# Nanobody design against the REDY-like protein HapK

The nanobody covered a surface of HapK, a REDY-like protein from Pseudomonadota, where helices lay beside a β-strand and the loop leading into it. The helices and strand presented hydrophobic side chains, while the loop and strand edge offered polar groups. Every structure and every change in binding described here came from computation, not from measurement.

Target sequence: MTTVIVLFNLKPGVSVADYERFARETDLPIVNKLPSVNHFEVLRSTGLLGGGNAPFQYIEILRLKSLEALGNDVSSDTMKRVAAEFRKLADNPQFILTESVGAQQ

Starting nanobody: EVQLVESGGGLVQAGESLRLSCAASGSLSGIYSMGWYRQPPGKQREGVAAIILGLYESYAESVKGRFAISKANAKNTVYLQMNSLRPEDTAVYYCKVSKVSGDYWGQGTQVTVSS

In silico complex, binder last:
Amino acid sequence: MTTVIVLFNLKPGVSVADYERFARETDLPIVNKLPSVNHFEVLRSTGLLGGGNAPFQYIEILRLKSLEALGNDVSSDTMKRVAAEFRKLADNPQFILTESVGAQQ
Amino acid sequence: EVQLVESGGGLVQAGESLRLSCAASGSLSGIYSMGWYRQPPGKQREGVAAIILGLYESYAESVKGRFAISKANAKNTVYLQMNSLRPEDTAVYYCKVSKVSGDYWGQGTQVTVSS
């Protein structure tokens, strides 16, 4: 089981309201229905625990059956449109592959 | 098995542009990332730019706004357009393809930017 973490800030001039509308109405519903996706959530940073600004405004957590299965699901015209909209909003998003260090399966 | 053939490196002056190409062949199913790394003289290899899942682009902060990655799907070729080159961009540039089974690397192409 693979978890992908996506870290990003919004592009200059993109409002929180516009991005979060896209996230709630388009990104979350569509991505969570993909067969390859076990869980997808979008988190807004509210700051560092010790105070000050977090280095990224948004964190996405994407829990997958496999990267290969996701690759098949995202080839659709629908996912191409969703990705194109995300690219207009997010500034240079970083995609991090992770594996669990814990014992849970 | 993936084979990668790189081209487009060379010697240029600061402020000029280069375009690198990486043609991929062989077993191309299951690729989740295609992109570029570089190794500056005396330094470790570092990521430059990648296309993830054929949908998303990601860049190192040092090249953001100057470099652009793209892919010609019909040719299975990934390009790196390098604009506004600086002497610190001097490095061997490597194409990389990532599959679940492992990573595949090109042989590297030298980019040298003189002041």
């Amino acid at each position: 089981m693979t978890t992908v973490i996506v870290l990003f800030n919004l592009k200059p001039g993109v409002s929180v309201a516009d991005y979060e509308r896209f996230a709630r109405e388009t990104d979350l519903p569509i991505v969570n229905k993909l067969p390859s996706v076990n869980h997808f959530e979008v988190l807004r940073s509210t700051g560092l625990l010790g105070g000050g600004n977090a280095p990224f405004q948004y964190i996405e957590i994407l829990r997958l059956k496999s990267l290969e299965a996701l690759g098949n699901d995202v080839s659709s015209d629908t996912m191409k449109r969703v990705a194109a909209e995300f690219r207009k909003l997010a500034d240079n998003p970083q995609f991090i592959l992770t594996e669990s260090v814990g014992a849970q399966q | 098995e993936v084979q990668l053939v790189e081209s487009g490196g060379g010697l240029v002056q600061a402020g000029e542009s280069l375009r690198l190409s990486c043609a991929a062949s062989g077993s191309l199913s299951g690729i989740y990332s295609m992109g570029w790394y570089r190794q500056p003289p005396g330094k470790q290899r570092e990521g430059v730019a990648a296309i993830i899942l054929g949908l998303y682009e990601s860049y190192a902060e040092s090249v953001k706004g100057r470099f652009a990655i793209s892919k010609a799907n019909a040719k299975n070729t990934v390009y790196l357009q390098m604009n506004s080159l600086r002497p610190e961009d001097t490095a061997v540039y490597y194409c990389k393809v990532s599959k679940v089974s492992g990573d595949y690397w090109g042989q590297g192409t030298q980019v040298t930017v003189s002041s």

Numbering is sequential along each chain and follows no antibody scheme. At the start, CDR2 supplied most contacts: binder I52, L53, L55 and Y56 lay against largely nonpolar surface, while S58 and Y59 formed hydrogen bonds. Binder Y32 in CDR1 touched target L67 and L97, and framework K64 made a salt bridge with target D91.

## CDR2 and the CDR1 rim

The first design, L53->F + S58->I, was predicted to bind more weakly than the starting nanobody, which was retained. Binder L53 had rested on target L70, and S58 had hydrogen-bonded to target Q94 and the P93 backbone. The mutant could not be placed reliably. Isoleucine lacks serine's hydroxyl, a plausible cost, but this design alone could not separate the mutations.

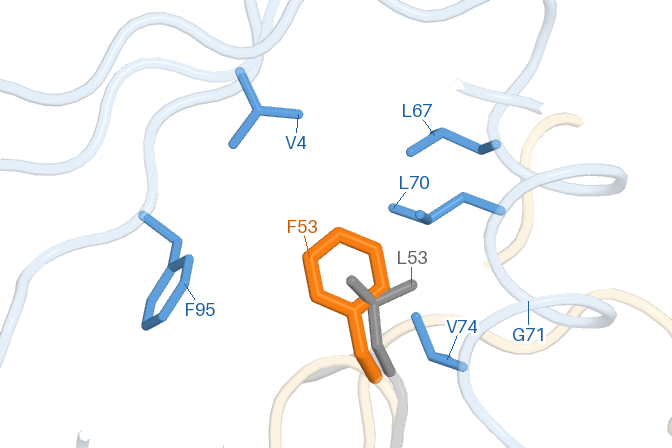
L53->F near target L67, L70, V74 and F95, with the old side chain gray, the new one orange and target residues blue. Here and below, any dashes link polar atoms that lie close in one sampled model; some don't hold up in repeat predictions, and the text doesn't count them.

G30->N + S58->T was expected to enhance affinity and became the best design so far. In CDR1, N30 settled against target E68, which glycine had only grazed. Binder T58, still bearing a hydroxyl, preserved serine's hydrogen bonds. Elsewhere, binder V100 gained contact with target E68, and binder Y32 lost target L97. Either mutation could have supplied the benefit.

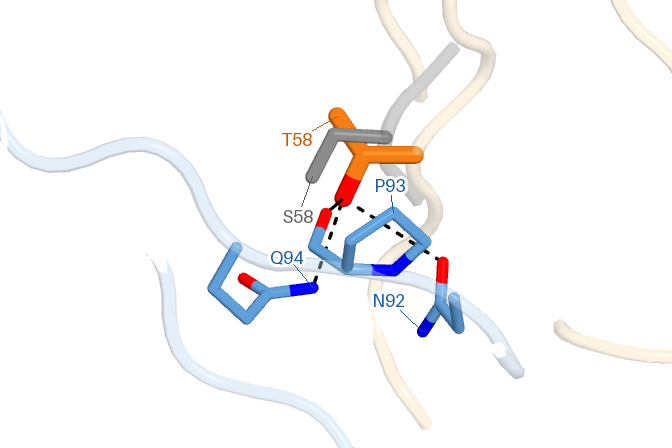
S58->T beside target N92, P93 and Q94.

With L53->I + L55->F, predicted affinity fell far below that of the best design so far. Binder L55 had fitted among target V74, K80 and A83, with a backbone hydrogen bond to R87, while binder L53 met target L70. No dependable pose emerged. Both replacements were hydrophobic, which suggested a problem of shape.

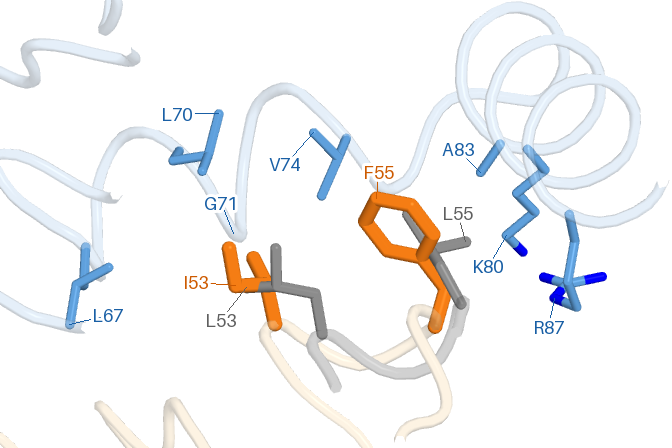
L53->I + L55->F among target L70, V74, K80, A83 and R87.

L55->M alone was predicted to destabilize the complex severely. The binding mode became uncertain, leaving no evidence that methionine could reproduce leucine's contacts with target V74, K80 and A83. A compact, branched side chain may have suited this helical surface better than a longer, flexible one.

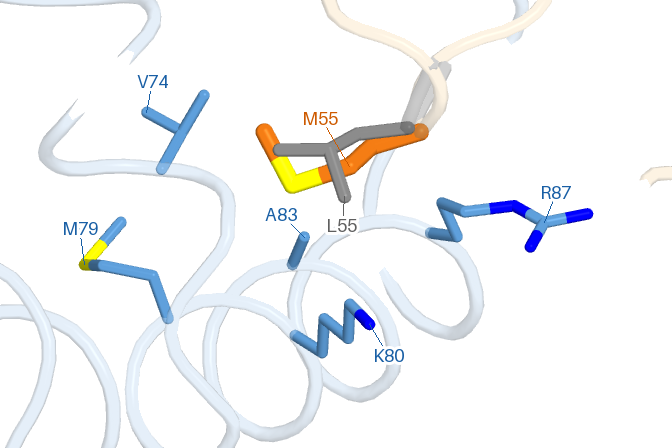
L55->M with target V74, M79, K80, A83 and R87.

I52->Q + T58->D was expected to reduce affinity greatly. Binder I52 had leaned on target F95, and T58 had bonded to target P93 and Q94. The new complex was poorly defined. Glutamine may have been too polar for the aromatic ring, and charged aspartate cannot donate a hydrogen bond as threonine does.

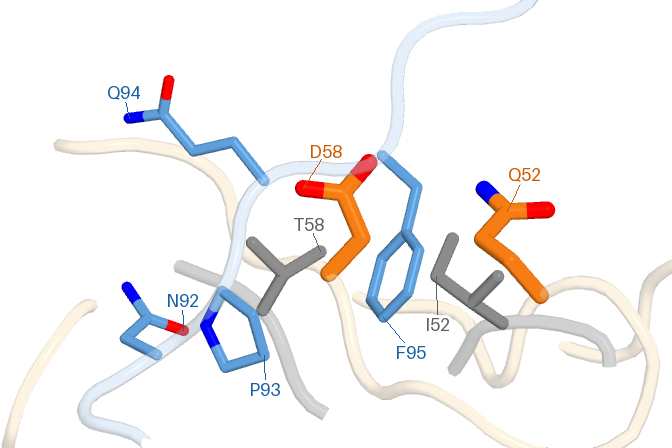
I52->Q + T58->D along target N92, P93, Q94 and F95.

Y56->S was predicted to be very harmful. The binder's tyrosine had nestled against target A83, F86 and F95, and the serine version found no convincing placement. A small polar side chain probably left this hydrophobic patch uncovered.

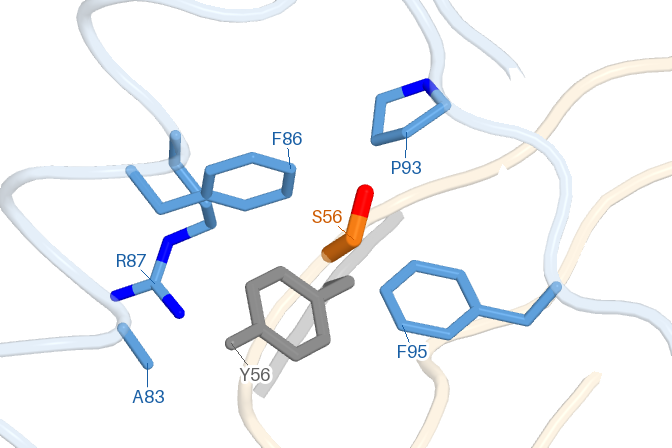
Y56->S facing target A83, F86, R87 and F95.

## Between the helices and the strand

L53->F on its own was predicted to stabilize the complex, and it joined N30 and T58 in the best design so far. Leucine had reached only target L70, whereas phenylalanine spread across L67, L70, G71 and V74. The flat ring likely used the space over G71, which has no side chain. In hindsight, S58->I was the probable liability in the first design.

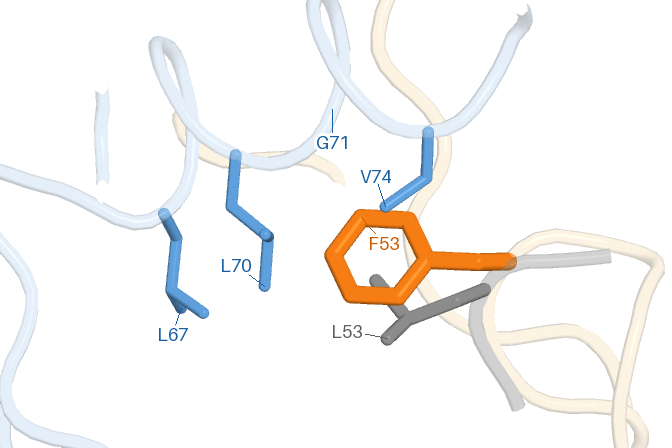
L53->F against target L67, L70, G71 and V74.

The I52->A design was predicted to bind far more weakly than the best design so far. Isoleucine had touched target F95, but alanine made no lasting contact with HapK. Its methyl group was apparently too short to reach the ring.

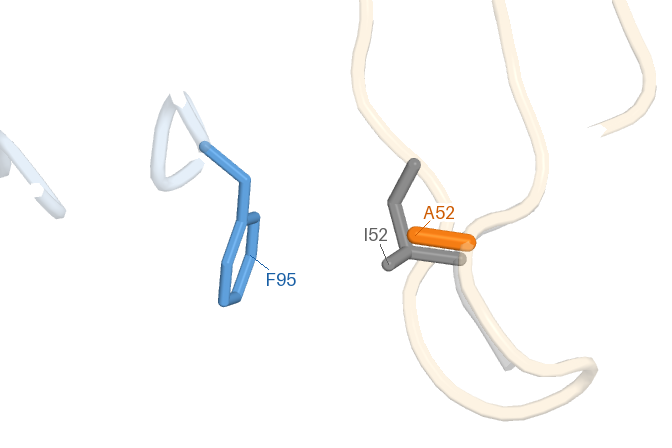
I52->A opposite target F95.

Predicted affinity fell sharply with I52->R + E57->D. Binder I52 had covered target F95, while E57 had merely brushed target N92 and P93. The mutant's pose was unreliable, but a long, charged arginine at a hydrophobic contact seemed the likelier cause.

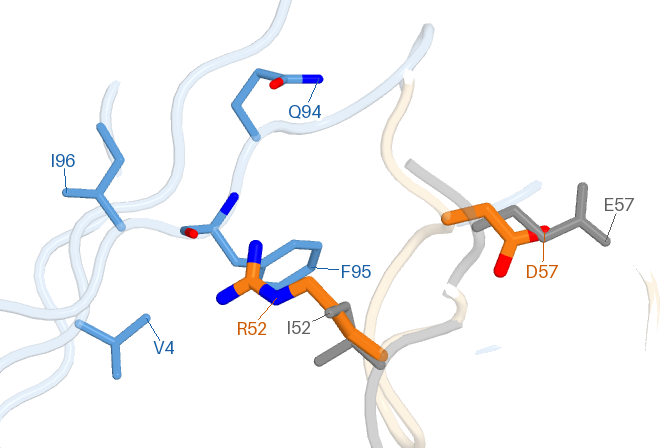
I52->R + E57->D laid onto the earlier design's pose, near target V4, Q94, F95 and I96.

F53->L + T58->L was predicted to destabilize the complex greatly. No clear binding mode remained. The pair removed both the ring lying on the target helix and the hydroxyl facing target P93 and Q94. Since earlier designs had docked with L53, suspicion fell mainly on L58.

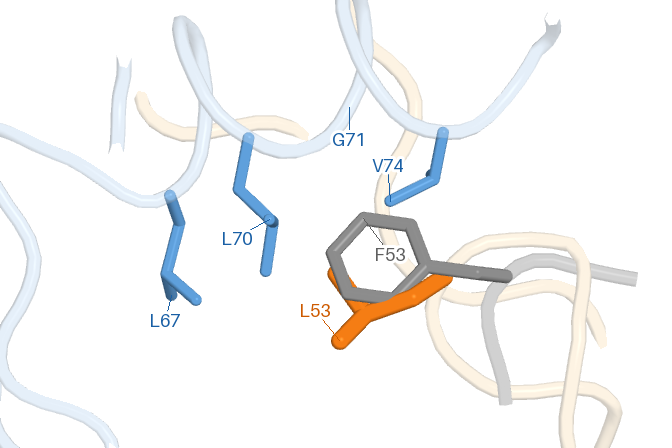
F53->L beside target L67, L70, G71 and V74.

F53->W was predicted to be harmless but no real improvement, so F53 stayed. Tryptophan kept target L70 and V74 while exchanging L67 and G71 for V4 and F95. The site seemed to accept a larger aromatic ring, with gains and losses roughly cancelling.

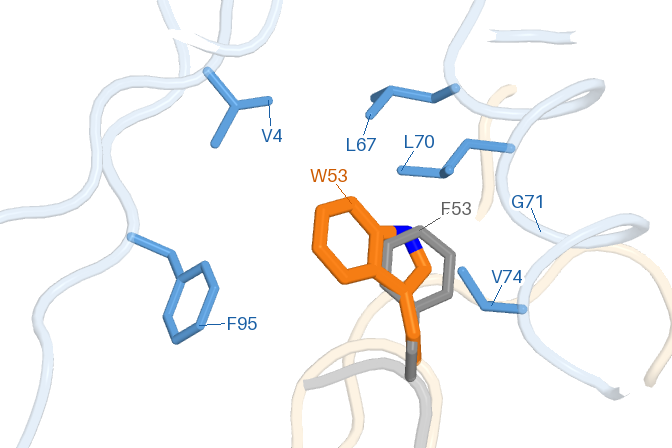
F53->W among target V4, L67, L70, G71, V74 and F95.

N30->G + F53->G was expected to reduce affinity drastically. Binder N30 by then only skimmed target E68, whereas F53 covered a broad helical patch. The mutant had no trustworthy pose. Because G30 had been tolerated at the start, losing the ring, and perhaps loosening CDR2, was the likelier explanation.

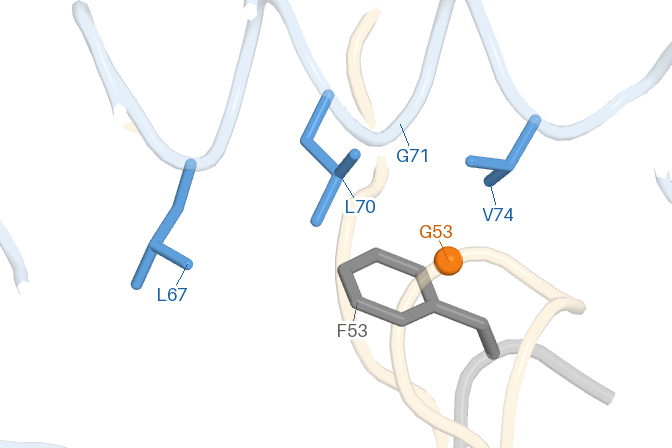
F53->G over target L67, L70, G71 and V74.

Predicted affinity rose with Y56->F, which was carried into the best design so far. Phenylalanine retained target A83, F86 and F95 and added contact with R87. Removing the hydroxyl may have let the ring sit more snugly, or avoided the cost of burying a polar group.

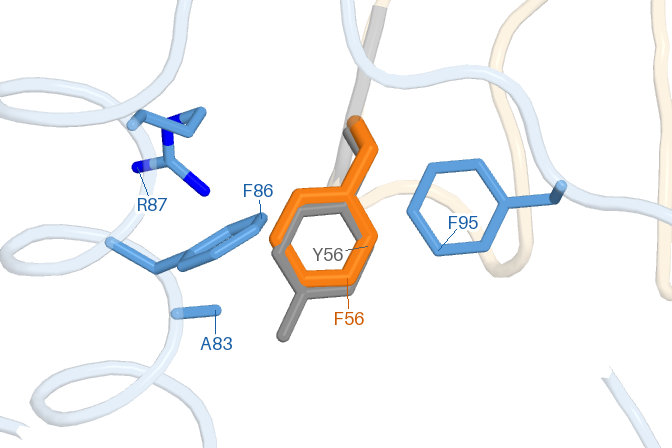
Y56->F with target A83, F86, R87 and F95.

## The target loop, CDR2 and the CDR3 edge

Y59->D was predicted to be strongly harmful. The binder's backbone hydrogen bond to target N92 survived, but both residue 59 and binder K64 stopped packing against that asparagine. The tyrosine ring probably supported this corner of the interface in a way that a short, charged side chain could not.

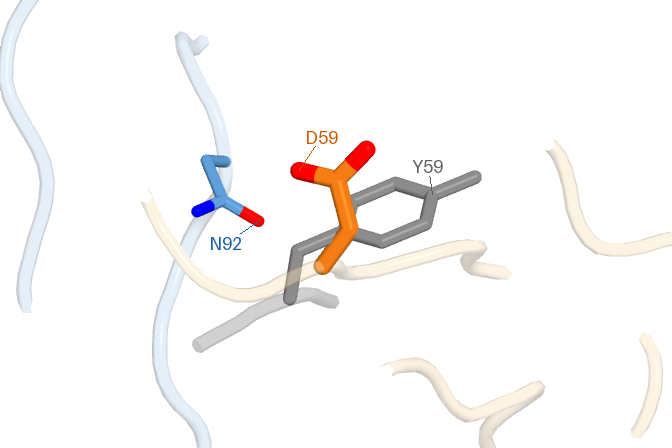
Y59->D next to target N92.

G102->A left predicted affinity essentially unchanged and was not kept. Neither residue at this CDR3 position made persistent contact with the target, so the added methyl presumably had little to affect.

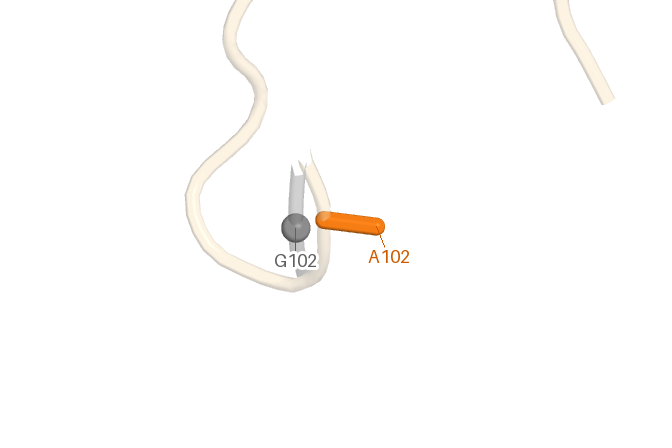
G102->A, with no target residue close enough to be drawn.

The design with F53->I + Y59->W was predicted to bind much more weakly. It could not be docked with confidence. Isoleucine may have covered target L67, L70, G71 and V74 less well, or tryptophan may have crowded target N92; their effects were not separated.

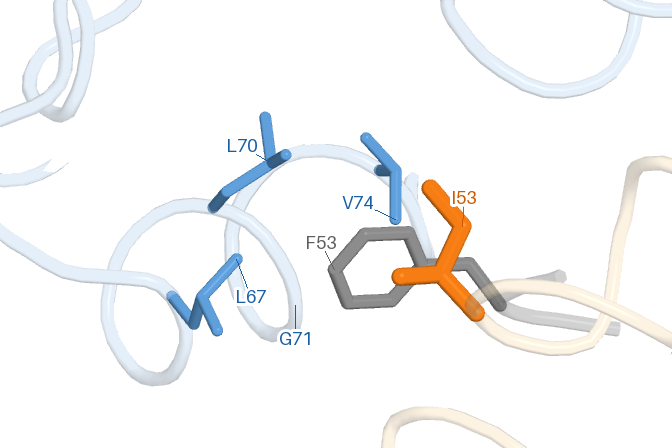
F53->I near target L67, L70, G71 and V74.

E57->D was predicted to be neutral, and the best design so far stood. Glutamate had lightly touched target N92 and P93, and aspartate grazed only N92. This tolerance supported the inference that arginine had caused the trouble in I52->R + E57->D.

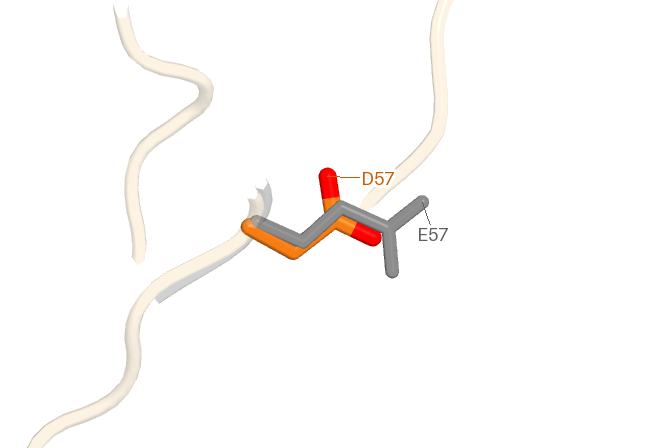
E57->D, with no target residue within drawing range.

E57->A + V100->P was predicted to be helpful, and both mutations were kept. Binder A57 remained at the fringe of target N92 and P93. In CDR3, V100 had by then contacted target L67 and E68, while proline touched only E68. The contacts did not explain the gain. Proline might have stiffened the loop, but neither mutation was tried alone.

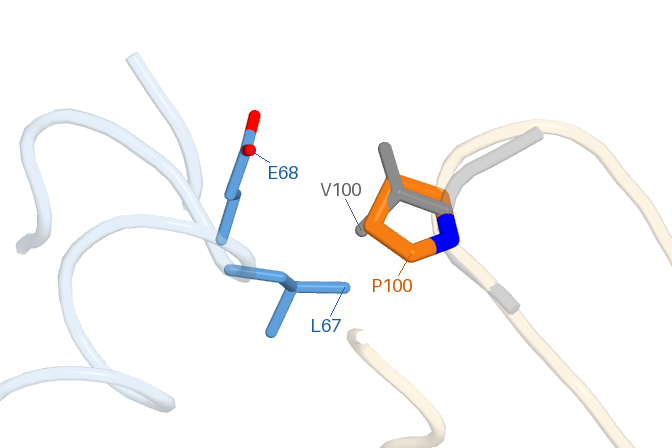
V100->P beside target L67 and E68.

## The whole interface

That last design was the best overall, carrying G30->N + L53->F + Y56->F + E57->A + S58->T + V100->P. It was predicted to bind far more tightly than the starting nanobody, through a confidently modelled interface.

Final nanobody: EVQLVESGGGLVQAGESLRLSCAASGSLSNIYSMGWYRQPPGKQREGVAAIIFGLFATYAESVKGRFAISKANAKNTVYLQMNSLRPEDTAVYYCKVSKPSGDYWGQGTQVTVSS

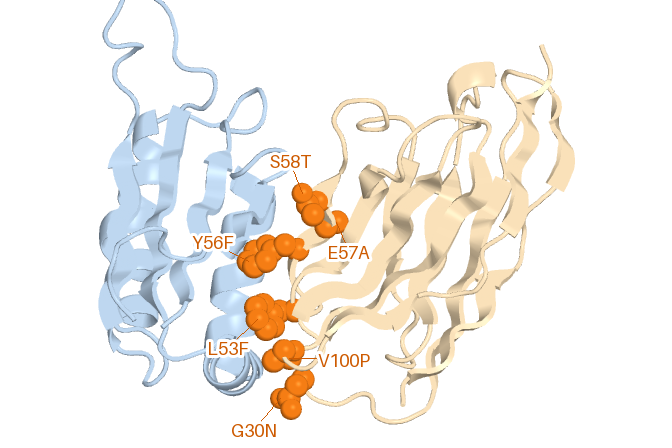
The final complex, with HapK pale blue, the nanobody pale orange and side chains that differ from the start as orange spheres.

The predictions favored a hydrophobic CDR2 core with specific shapes. Binder position 52 did best with isoleucine against target F95, and 55 with leucine among target V74, K80 and A83. Position 53 preferred an aromatic ring, phenylalanine or tryptophan, over target L70 and V74. Position 56 preferred phenylalanine against target A83, F86, R87 and F95.

Beside that core, they favored a small hydroxyl-bearing residue at binder 58 for target P93 and Q94, and tyrosine at 59, which finally had backbone hydrogen bonds to target N92 and Q94. Binder K64 kept its salt bridge to target D91 but was never varied. At the rim, binder N30 hydrogen-bonded to target E68 and P100 lay against it, while binder positions 57 and 102 tolerated the changes tried.

The predictions argued against shrinking binder 52 or 56, and against methionine at 55 or aspartate at 59. Less certainly, because the evidence came from paired mutations, they disfavored polar or charged residues at 52, glycine or isoleucine at 53, phenylalanine at 55, tryptophan at 59, and loss of the hydroxyl at 58.